The target was the Asp23/Gls24 family envelope stress response protein from Micrococcales, possibly a single domain of it.

Target sequence: MERIATIAASEVEGVVNTGSGLNQVMGHRYPKADATMAGDRCRIHVEIAIAWPHPLGQVCRQVRDEVRHRVTNLVDLHVDAVDVTAAKVVHVPEPKQKRVQ

Starting nanobody, numbered sequentially along the chain: QVQLVETGGGLVQAGGSLRLSCAASGNTFRLYGFGWYRQAPGKQRELVAAIDSDGDIGYADSVQGRFTISRDNAKNAVYLQMNSLTPEDTAVYFCNAQRPYRYGPYPRENYWGQGTQVTVSS

Backbone model:
Amino acid sequence: MERIATIAASEVEGVVNTGSGLNQVMGHRYPKADATMAGDRCRIHVEIAIAWPHPLGQVCRQVRDEVRHRVTNLVDLHVDAVDVTAAKVVHVPEPKQKRVQ
Amino acid sequence: QVQLVETGGGLVQAGGSLRLSCAASGNTFRLYGFGWYRQAPGKQRELVAAIDSDGDIGYADSVQGRFTISRDNAKNAVYLQMNSLTPEDTAVYFCNAQRPYRYGPYPRENYWGQGTQVTVSS
């Protein structure tokens, strides 16, 4: 379930994966997801890094909707809540122009 | 066209506070997202805080909990409150204005101020 949530979050435009393999060992990787189960119900919390200047609130809402949709379709559980936190904003460099040389 | 002027930089002792201001000229201020960037000598310019046109806020890990970004649409101003400063916060701080993405992942309009020096002594 948590892996389904992190995959769904990573596919939303404006969400970036942070960290290298070494940072994964230290737990600095986003997206991160935690799920709490109670019978056939769950609550999911997702932490994401967002590429500025994407609209921060809109990205969070899209992640929430995509995670709810993906988990509901792939597992037989009622999703009580999906909470999304913008844990980090990052600058993403613009593509270089080809005529710069 | 938008012109940005930063004020509020200066010299402060470690543990101290400063408030930076960014005055924006021109109409349509409410349509822009704003970012505070900083650049220390010999380092790349880095984003430290951002506030979008809807007022949603994000921070870099290094300043989370110490810095607060805000905007005042009536005054066409953006602010950065910096608390618990350390010598590692020493840099030139730049205000940046960008339009939200419309047709791609990169900004179409991108304006920078001249920067204000912040120096934190130990």
């Amino acid at each position: 379930m948590e892996r389904i949530a992190t995959i769904a979050a990573s596919e939303v435009e404006g969400v970036v994966n942070t960290g290298s393999g070494l940072n994964q060992v230290m737990g600095h990787r986003y997206p991160k997801a935690d799920a709490t189960m109670a019978g056939d119900r769950c609550r999911i919390h997702v932490e994401i890094a967002i590429a500025w200047p994407h609209p921060l609130g809109q990205v969070c809402r899209q992640v929430r909707d995509e995670v709810r949709h993906r988990v509901t379709n792939l597992v037989d559980l009622h999703v009580d809540a999906v909470d999304v936190t913008a844990a980090k904003v990052v600058h993403v460099p613009e593509p270089k122009q080809k005529r710069v040389q | 066209q938008v012109q940005l002027v930063e004020t509020g930089g200066g010299l402060v002792q470690a543990g101290g506070s400063l408030r930076l201001s960014c005055a924006a000229s021109g109409n349509t201020f409410r349509l822009y997202g704003f970012g505070w960037y900083r650049q220390a000598p010999g380092k790349q310019r880095e984003l430290v805080a951002a506030i979008d046109s809807d007022g949603d806020i994000g921070y870099a890990d290094s300043v989370q909990g110490r810095f607060t970004i805000s905007r005042d649409n009536a005054k066409n101003a953006v602010y950065l409150q910096m608390n618990s400063l350390t010598p590692e916060d020493t840099a030139v701080y730049f205000c940046n204005a960008q339009r939200p993405y419309r047709y791609g992942p990169y900004p179409r309009e991108n304006y920078w101020g001249q920067g204000t020096q912040v120096t934190v002594s130990s």

All structures were predicted, and each mutation's effect was inferred by comparing computed interfaces, not by measurement.

The first step combined F34L in CDR1 with A50L and G58P in CDR2. Binder Ala50 packed against target Trp52, which Phe34 only grazed, and Gly58 lay at the edge of target Leu56 and Val89. The variant ranked worse than the starting design, which remained the template. It could not be placed reliably. Leucine may have crowded the tryptophan, or proline strained the backbone, but these effects were not separated.

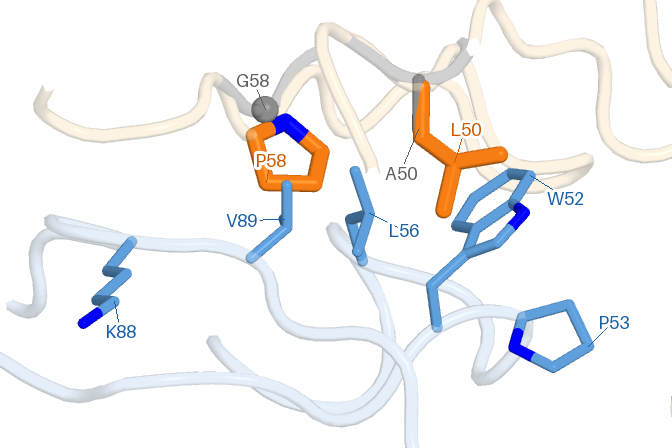
A50L and G58P near target Trp52, Leu56 and Val89, with old side chains gray, new ones orange and target residues blue. In every panel, a dashed line is a polar contact in that particular model; some don't hold up in repeat predictions, and the text doesn't count them.

The next step paired I51L with D52A in CDR2. Binder Ile51 had little contact with target Trp52, whereas Asp52 packed against it and hydrogen-bonded to the backbone of target Leu56. The pair was predicted to be harmful. No dependable pose emerged, and alanine's inability to form that hydrogen bond was a plausible cause.

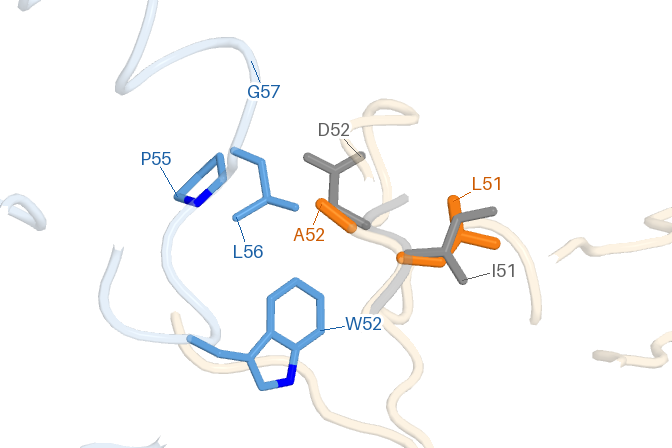
D52A and I51L near target Trp52, Leu56 and Gly57.

D54E lengthened a CDR2 side chain that had no stable contact with the target. It was expected to enhance affinity and became the template. Glu54 formed a salt bridge with Arg61 on the target helix, probably because the extra methylene brought its carboxylate within reach. Binder Asp52 also gained a hydrogen bond to the backbone of target Gly57, and binder Arg108 packed against target Glu94 and formed a salt bridge with it.

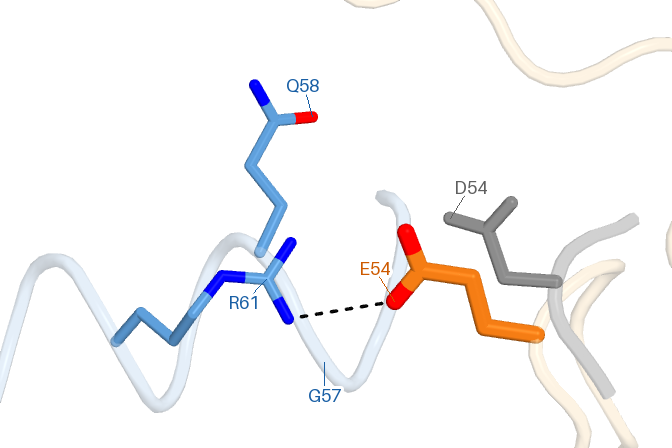
D54E with target Gly57, Gln58 and Arg61.

D52F and I57Y in CDR2 were then combined with N96D in CDR3. Binder Asp52 sat against target Trp52 and bonded to the backbone of Leu56 and Gly57. Binder Ile57 skimmed target Leu56 and Ala86, and Asn96 had no regular partner. This variant scored far below the template, and its position was uncertain. Phenylalanine likely added bulk where a small hydrogen-bond acceptor fitted, although the other mutations may have contributed.

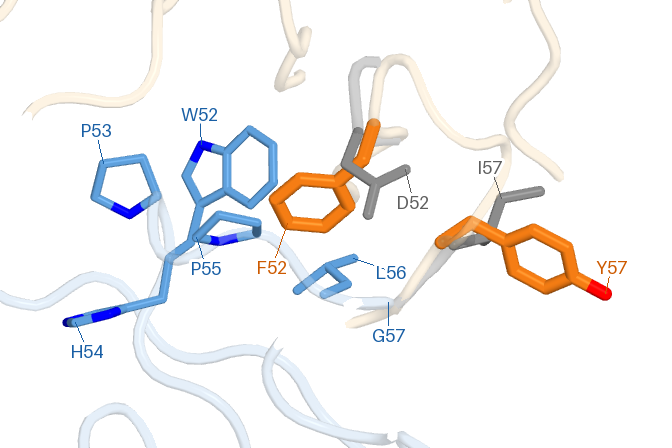
D52F and I57Y near target Trp52, Leu56 and Gly57.

Another step brought together E54D, I57T and R99L. Binder Glu54 held the salt bridge to target Arg61, Ile57 was marginal to the interface, and Arg99 in CDR3 made no lasting contact. The set was expected to reduce affinity. It gave no trustworthy pose, but shortening residue 54 undid the earlier favorable mutation and could account for some of the loss.

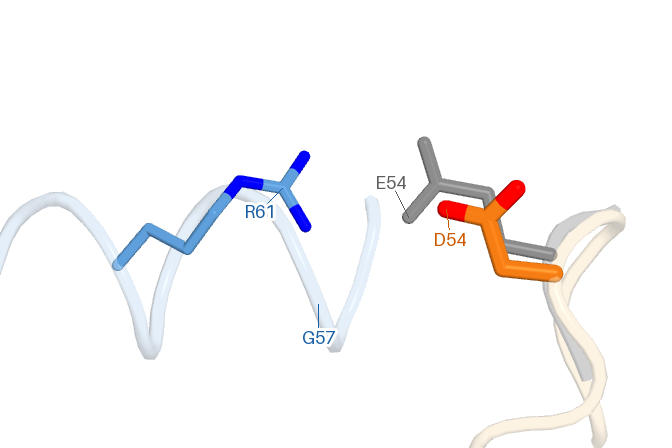
E54D near target Gly57 and Arg61.

G33D placed a carboxylate in CDR1, where glycine had just brushed target Trp52. The variant ranked worse. The nanobody adopted a different pose, with Asp33 against target Leu22, suggesting that the original arrangement did not readily accommodate this side chain.

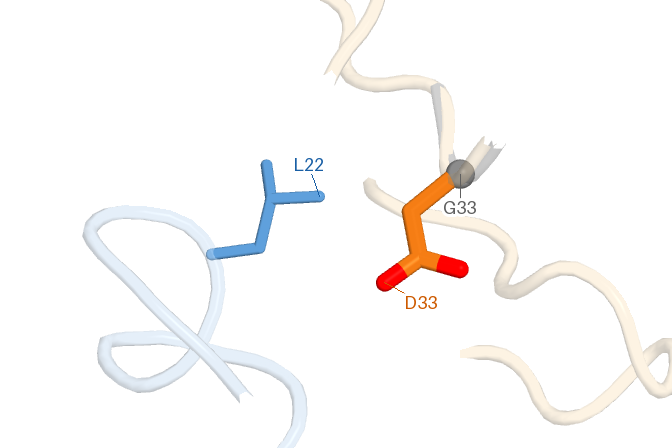
G33D with target Leu22.

G58A, Y59L and Y101D were tested together. In CDR2, Gly58 lightly touched target Leu56 and Val89, and Tyr59 made a backbone-to-backbone hydrogen bond with Val89. In CDR3, Tyr101 grazed target Pro55. The combination was predicted to be very harmful, and no convincing complex was obtained. Altering two adjacent residues may have disturbed the backbone pairing with the target strand.

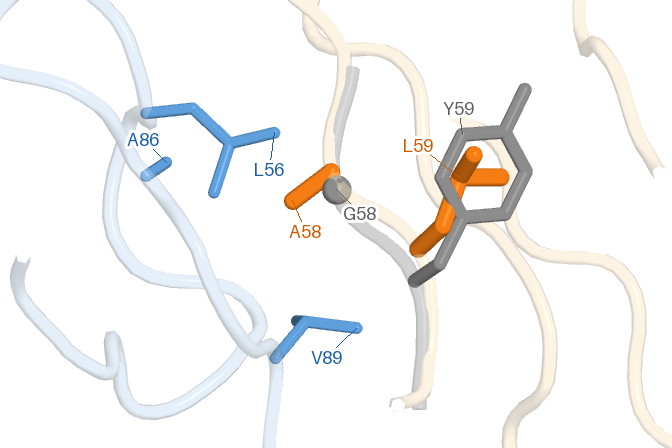
G58A and Y59L near target Leu56, Ala86 and Val89.

D52A was next paired with Q98L. Binder Asp52 contacted target Trp52 and the backbone of Leu56 and Gly57, while Gln98 in CDR3 rested on target Pro53. The pair ranked far worse than the template. Docking was unreliable, as with the previous replacements of Asp52, again pointing to its hydrogen bonds without excluding an effect of Leu98.

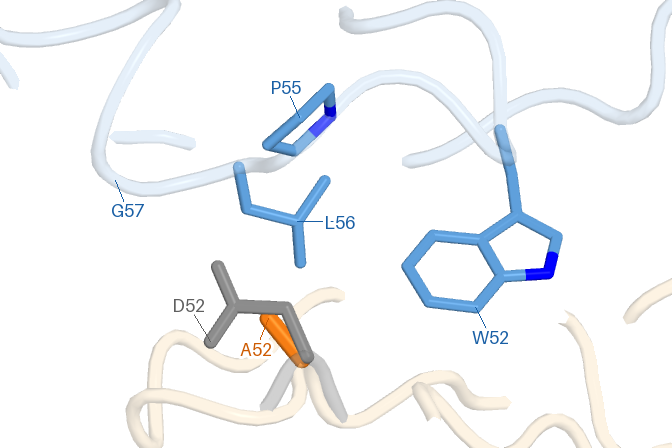
D52A near target Trp52, Leu56 and Gly57.

Y101V replaced the CDR3 tyrosine that lay on the fringe of target Pro55. The mutation was predicted to be harmless but offered no gain and was not kept. Val101 made no stable contact, and binder Arg108 stopped packing against target Glu94. Neither the ring nor that packing appeared to contribute much.

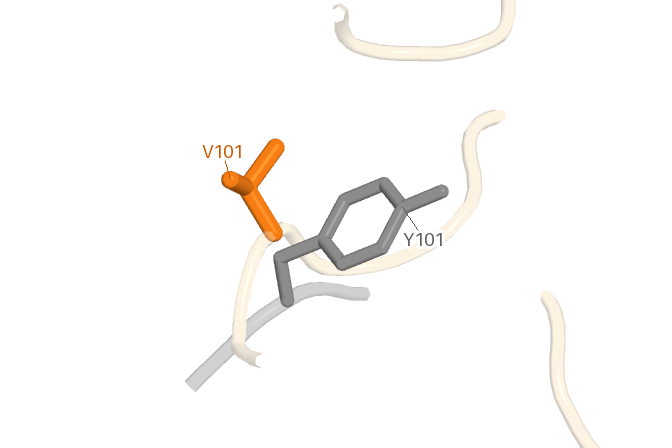
Y101V, with no target residue close enough to be drawn.

The following step introduced D56F and Y59F in CDR2. Binder Asp56 lay against target Leu56 and Gly57, and Tyr59 paired through its backbone with target Val89. The variant scored above the template and replaced it. Phe56 covered the same residues, and Phe59 retained the backbone bond, which needed no hydroxyl. A nonpolar ring probably suited the leucine and glycine surface better than a carboxylate, although neither mutation was tested alone.

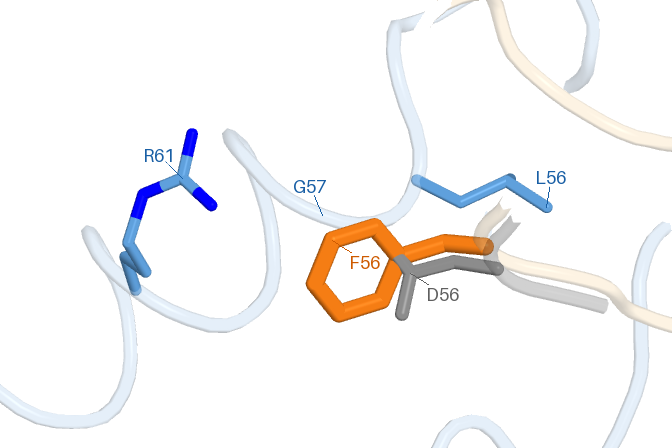
D56F with target Leu56, Gly57 and Arg61.

Y101S and Y106T exchanged two CDR3 rings for small polar groups. In the new template, Tyr101 packed against target Pro53 and His54, and Tyr106 against target Glu94 and Pro95. The variant ranked level with the template and was set aside. Neither new residue kept a stable contact, so this packing on the target's loops seemed dispensable.

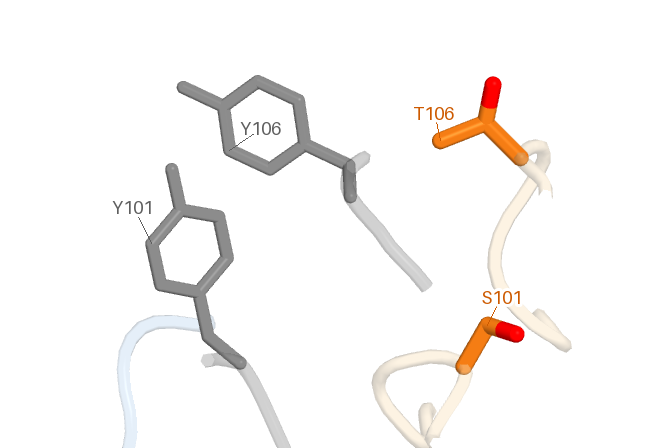
Y101S and Y106T, with no target residue close enough to be drawn.

Y101S was then combined with F59I and Y106L, altering the same two tyrosines and the residue paired with target Val89. These mutations were expected to reduce affinity. Ser101 made no regular contact, and Leu106 packed only against target Glu94. Ile59 lost the backbone bond and merely skimmed target Lys88 and Val89. Because both tyrosines had just proved replaceable, the broken backbone pairing was the likeliest cause.

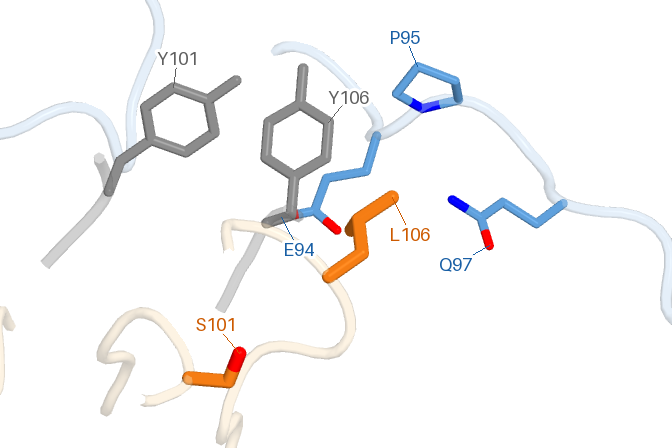
Y101S and Y106L near target Glu94, Pro95 and Gln97.

E54D, F56D and Y106S changed the binder residues that contacted, respectively, target Arg61, Leu56 and Gly57, and Glu94 and Pro95. The variant scored far below the template. The pose shifted: Asp54 formed its salt bridge with target Lys88 instead, Asp56 grazed target Met26 and Lys88, and Ser106 scarcely reached target Pro95. Binder Asp52 lost its packing on target Leu56 and its bond to Gly57. The two reversions had probably loosened the hold of CDR2 on the helix.

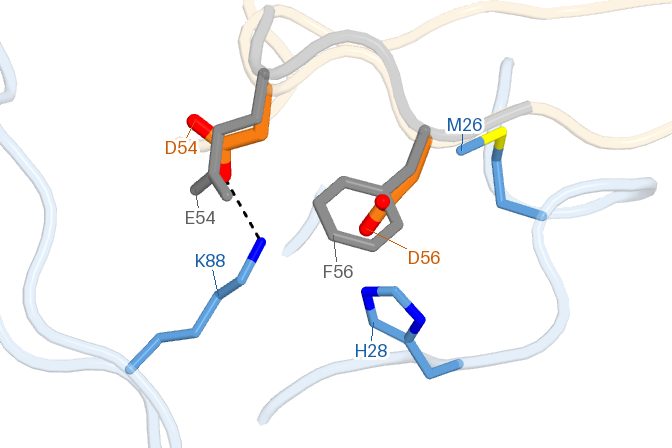
F56D and E54D near target Met26, His28 and Lys88.

D52V and Y106W followed. Binder Asp52 packed against target Trp52 and Leu56 and bonded to the helix backbone, while Tyr106 lay on target Glu94 and Pro95. A large reduction in affinity was expected, and the placement was unresolved. Valine was close to aspartate in size but could not accept those hydrogen bonds, which suggested that polarity mattered here. The tryptophan's share remained unknown.

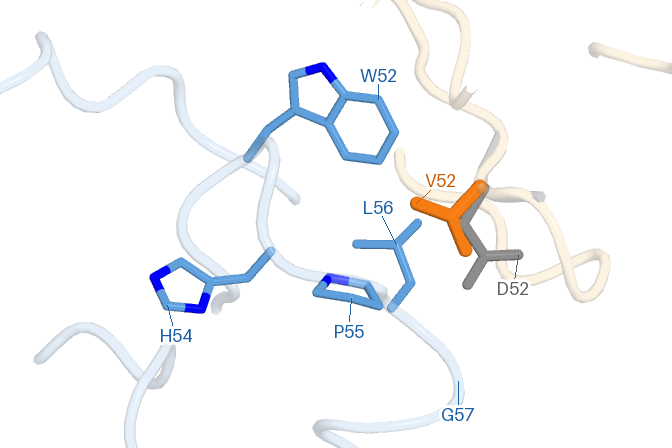
D52V near target Trp52, Leu56 and Gly57.

I57P in CDR2 was combined with Q98M and Y101N in CDR3. Binder Ile57 grazed target Leu56, Gln98 packed against target Pro53, and Tyr101 against Pro53 and His54. The set was predicted to be helpful and was adopted as the template. Pro57 remained marginal, Met98 stayed on target Pro53, and Asn101 had no stable partner. Binder Tyr106 gained packing on target Pro53 and Pro93. Methionine may have suited the nonpolar proline ring, and removing the ring at 101 may have made room for Tyr106, but no single mutation could be credited.

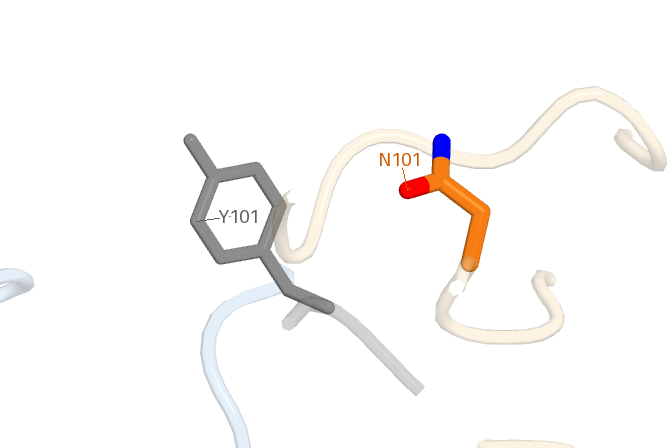
Y101N, with no target residue close enough to be drawn.

G33K and P105I enlarged the CDR1 glycine beside target Trp52 and replaced a CDR3 proline resting on target His54. The result ranked far worse, with no well-defined pose. Lysine may have lacked room near the tryptophan, and losing proline may have relaxed the shape of CDR3.

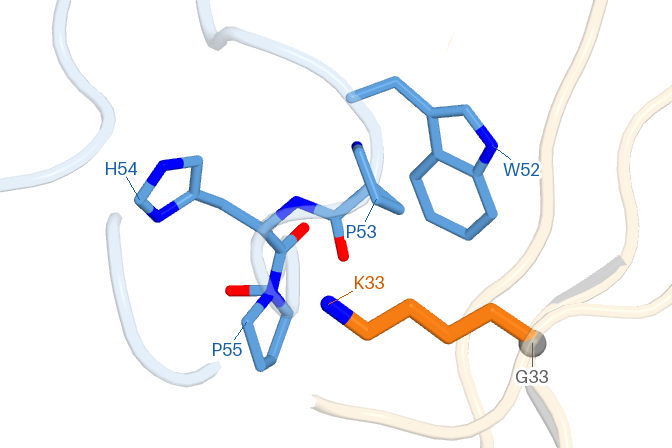
G33K near target Trp52, Pro53 and His54.

G33D, F34W and P107G altered peripheral positions: binder Gly33 and Phe34 bordered target Trp52, and Pro107 bordered target Pro53. Together they were predicted to be strongly harmful. Asp33 and binder Met98 now packed against target Trp52, while Trp34 only grazed it and Gly107 brushed target Glu94. Binder Arg108 gained a hydrogen bond to the backbone of target Pro53, and Asp52 lost its packing on target Leu56. These contacts did not explain so large a decline, though a charge pressed against the tryptophan may have been costly.

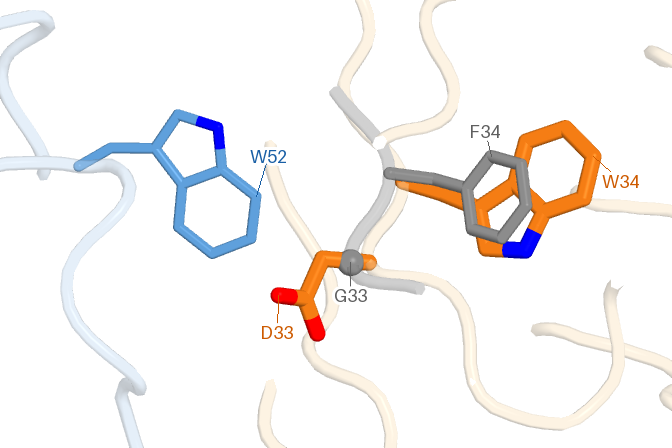
G33D and F34W with target Trp52.

F56M substituted a flexible side chain for the CDR2 ring covering target Leu56 and Gly57. The predicted effect was neutral, and the template was retained. Met56 packed against the same residues, suggesting that nonpolar coverage mattered more than aromaticity.

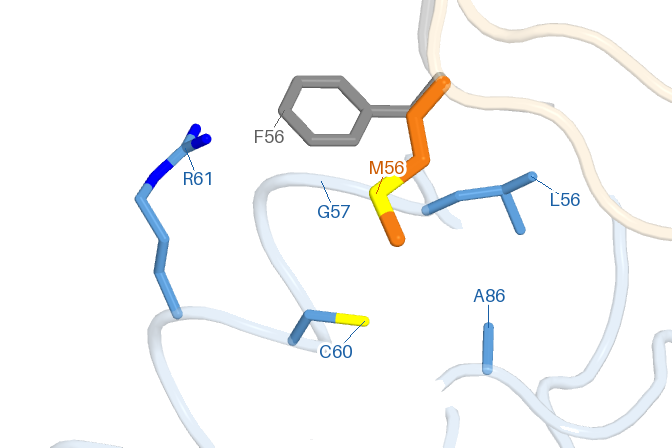
F56M with target Leu56, Gly57 and Arg61.

The best design carried D54E, D56F, I57P, Y59F, Q98M and Y101N. It ranked far better than the starting nanobody, and its interface was predicted with moderate confidence.

Final sequence: QVQLVETGGGLVQAGGSLRLSCAASGNTFRLYGFGWYRQAPGKQRELVAAIDSEGFPGFADSVQGRFTISRDNAKNAVYLQMNSLTPEDTAVYFCNAMRPNRYGPYPRENYWGQGTQVTVSS

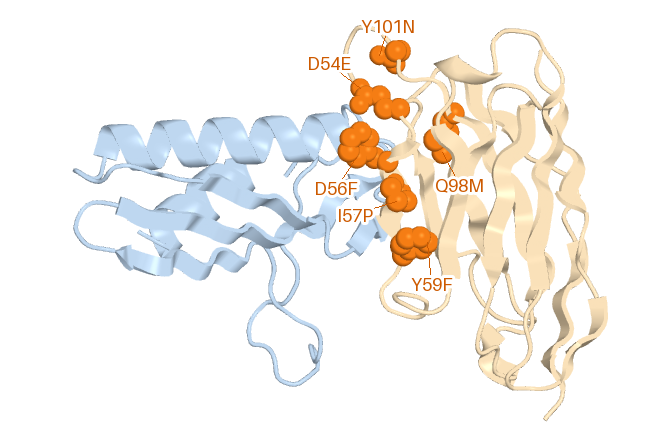
The final complex, with the target pale blue, the binder pale orange and side chains that differ from the start as orange spheres.

Overall, the predictions favored a binder whose CDR2 engaged both the target's helix and its strands. At the helix, they favored aspartate at binder position 52 to bond with the backbone of target Leu56 and Gly57, glutamate at 54 to reach target Arg61, and phenylalanine or methionine at 56 as nonpolar cover. At the strands, tyrosine or phenylalanine at binder position 59 preserved the backbone pairing with target Val89, and a small Ala50 lay against target Trp52.

Framework residues supported the modelled interface but were never varied. Binder Tyr37 hydrogen-bonded to target His91, Leu47 packed against target Trp52, Val89, Val90 and His91, and Asp61 formed a salt bridge with target Lys88. In CDR3, Met98 and Pro105 covered target Pro53 and His54. Binder Tyr106 lay on target Pro53 and the Pro93 to Pro95 stretch and bonded to the backbone of Val92, although an earlier template had tolerated small polar residues at both 101 and 106.

The predictions disfavored nonpolar replacements for binder Asp52, charged side chains at Gly33, aspartate at 54 or 56, and branched aliphatic residues at 59. Variants that replaced Gly58, Pro105 or Pro107 also ranked worse. Apart from G33D and the comparison of aspartate with glutamate at 54, these cautions rested on combined mutations and were correspondingly less certain.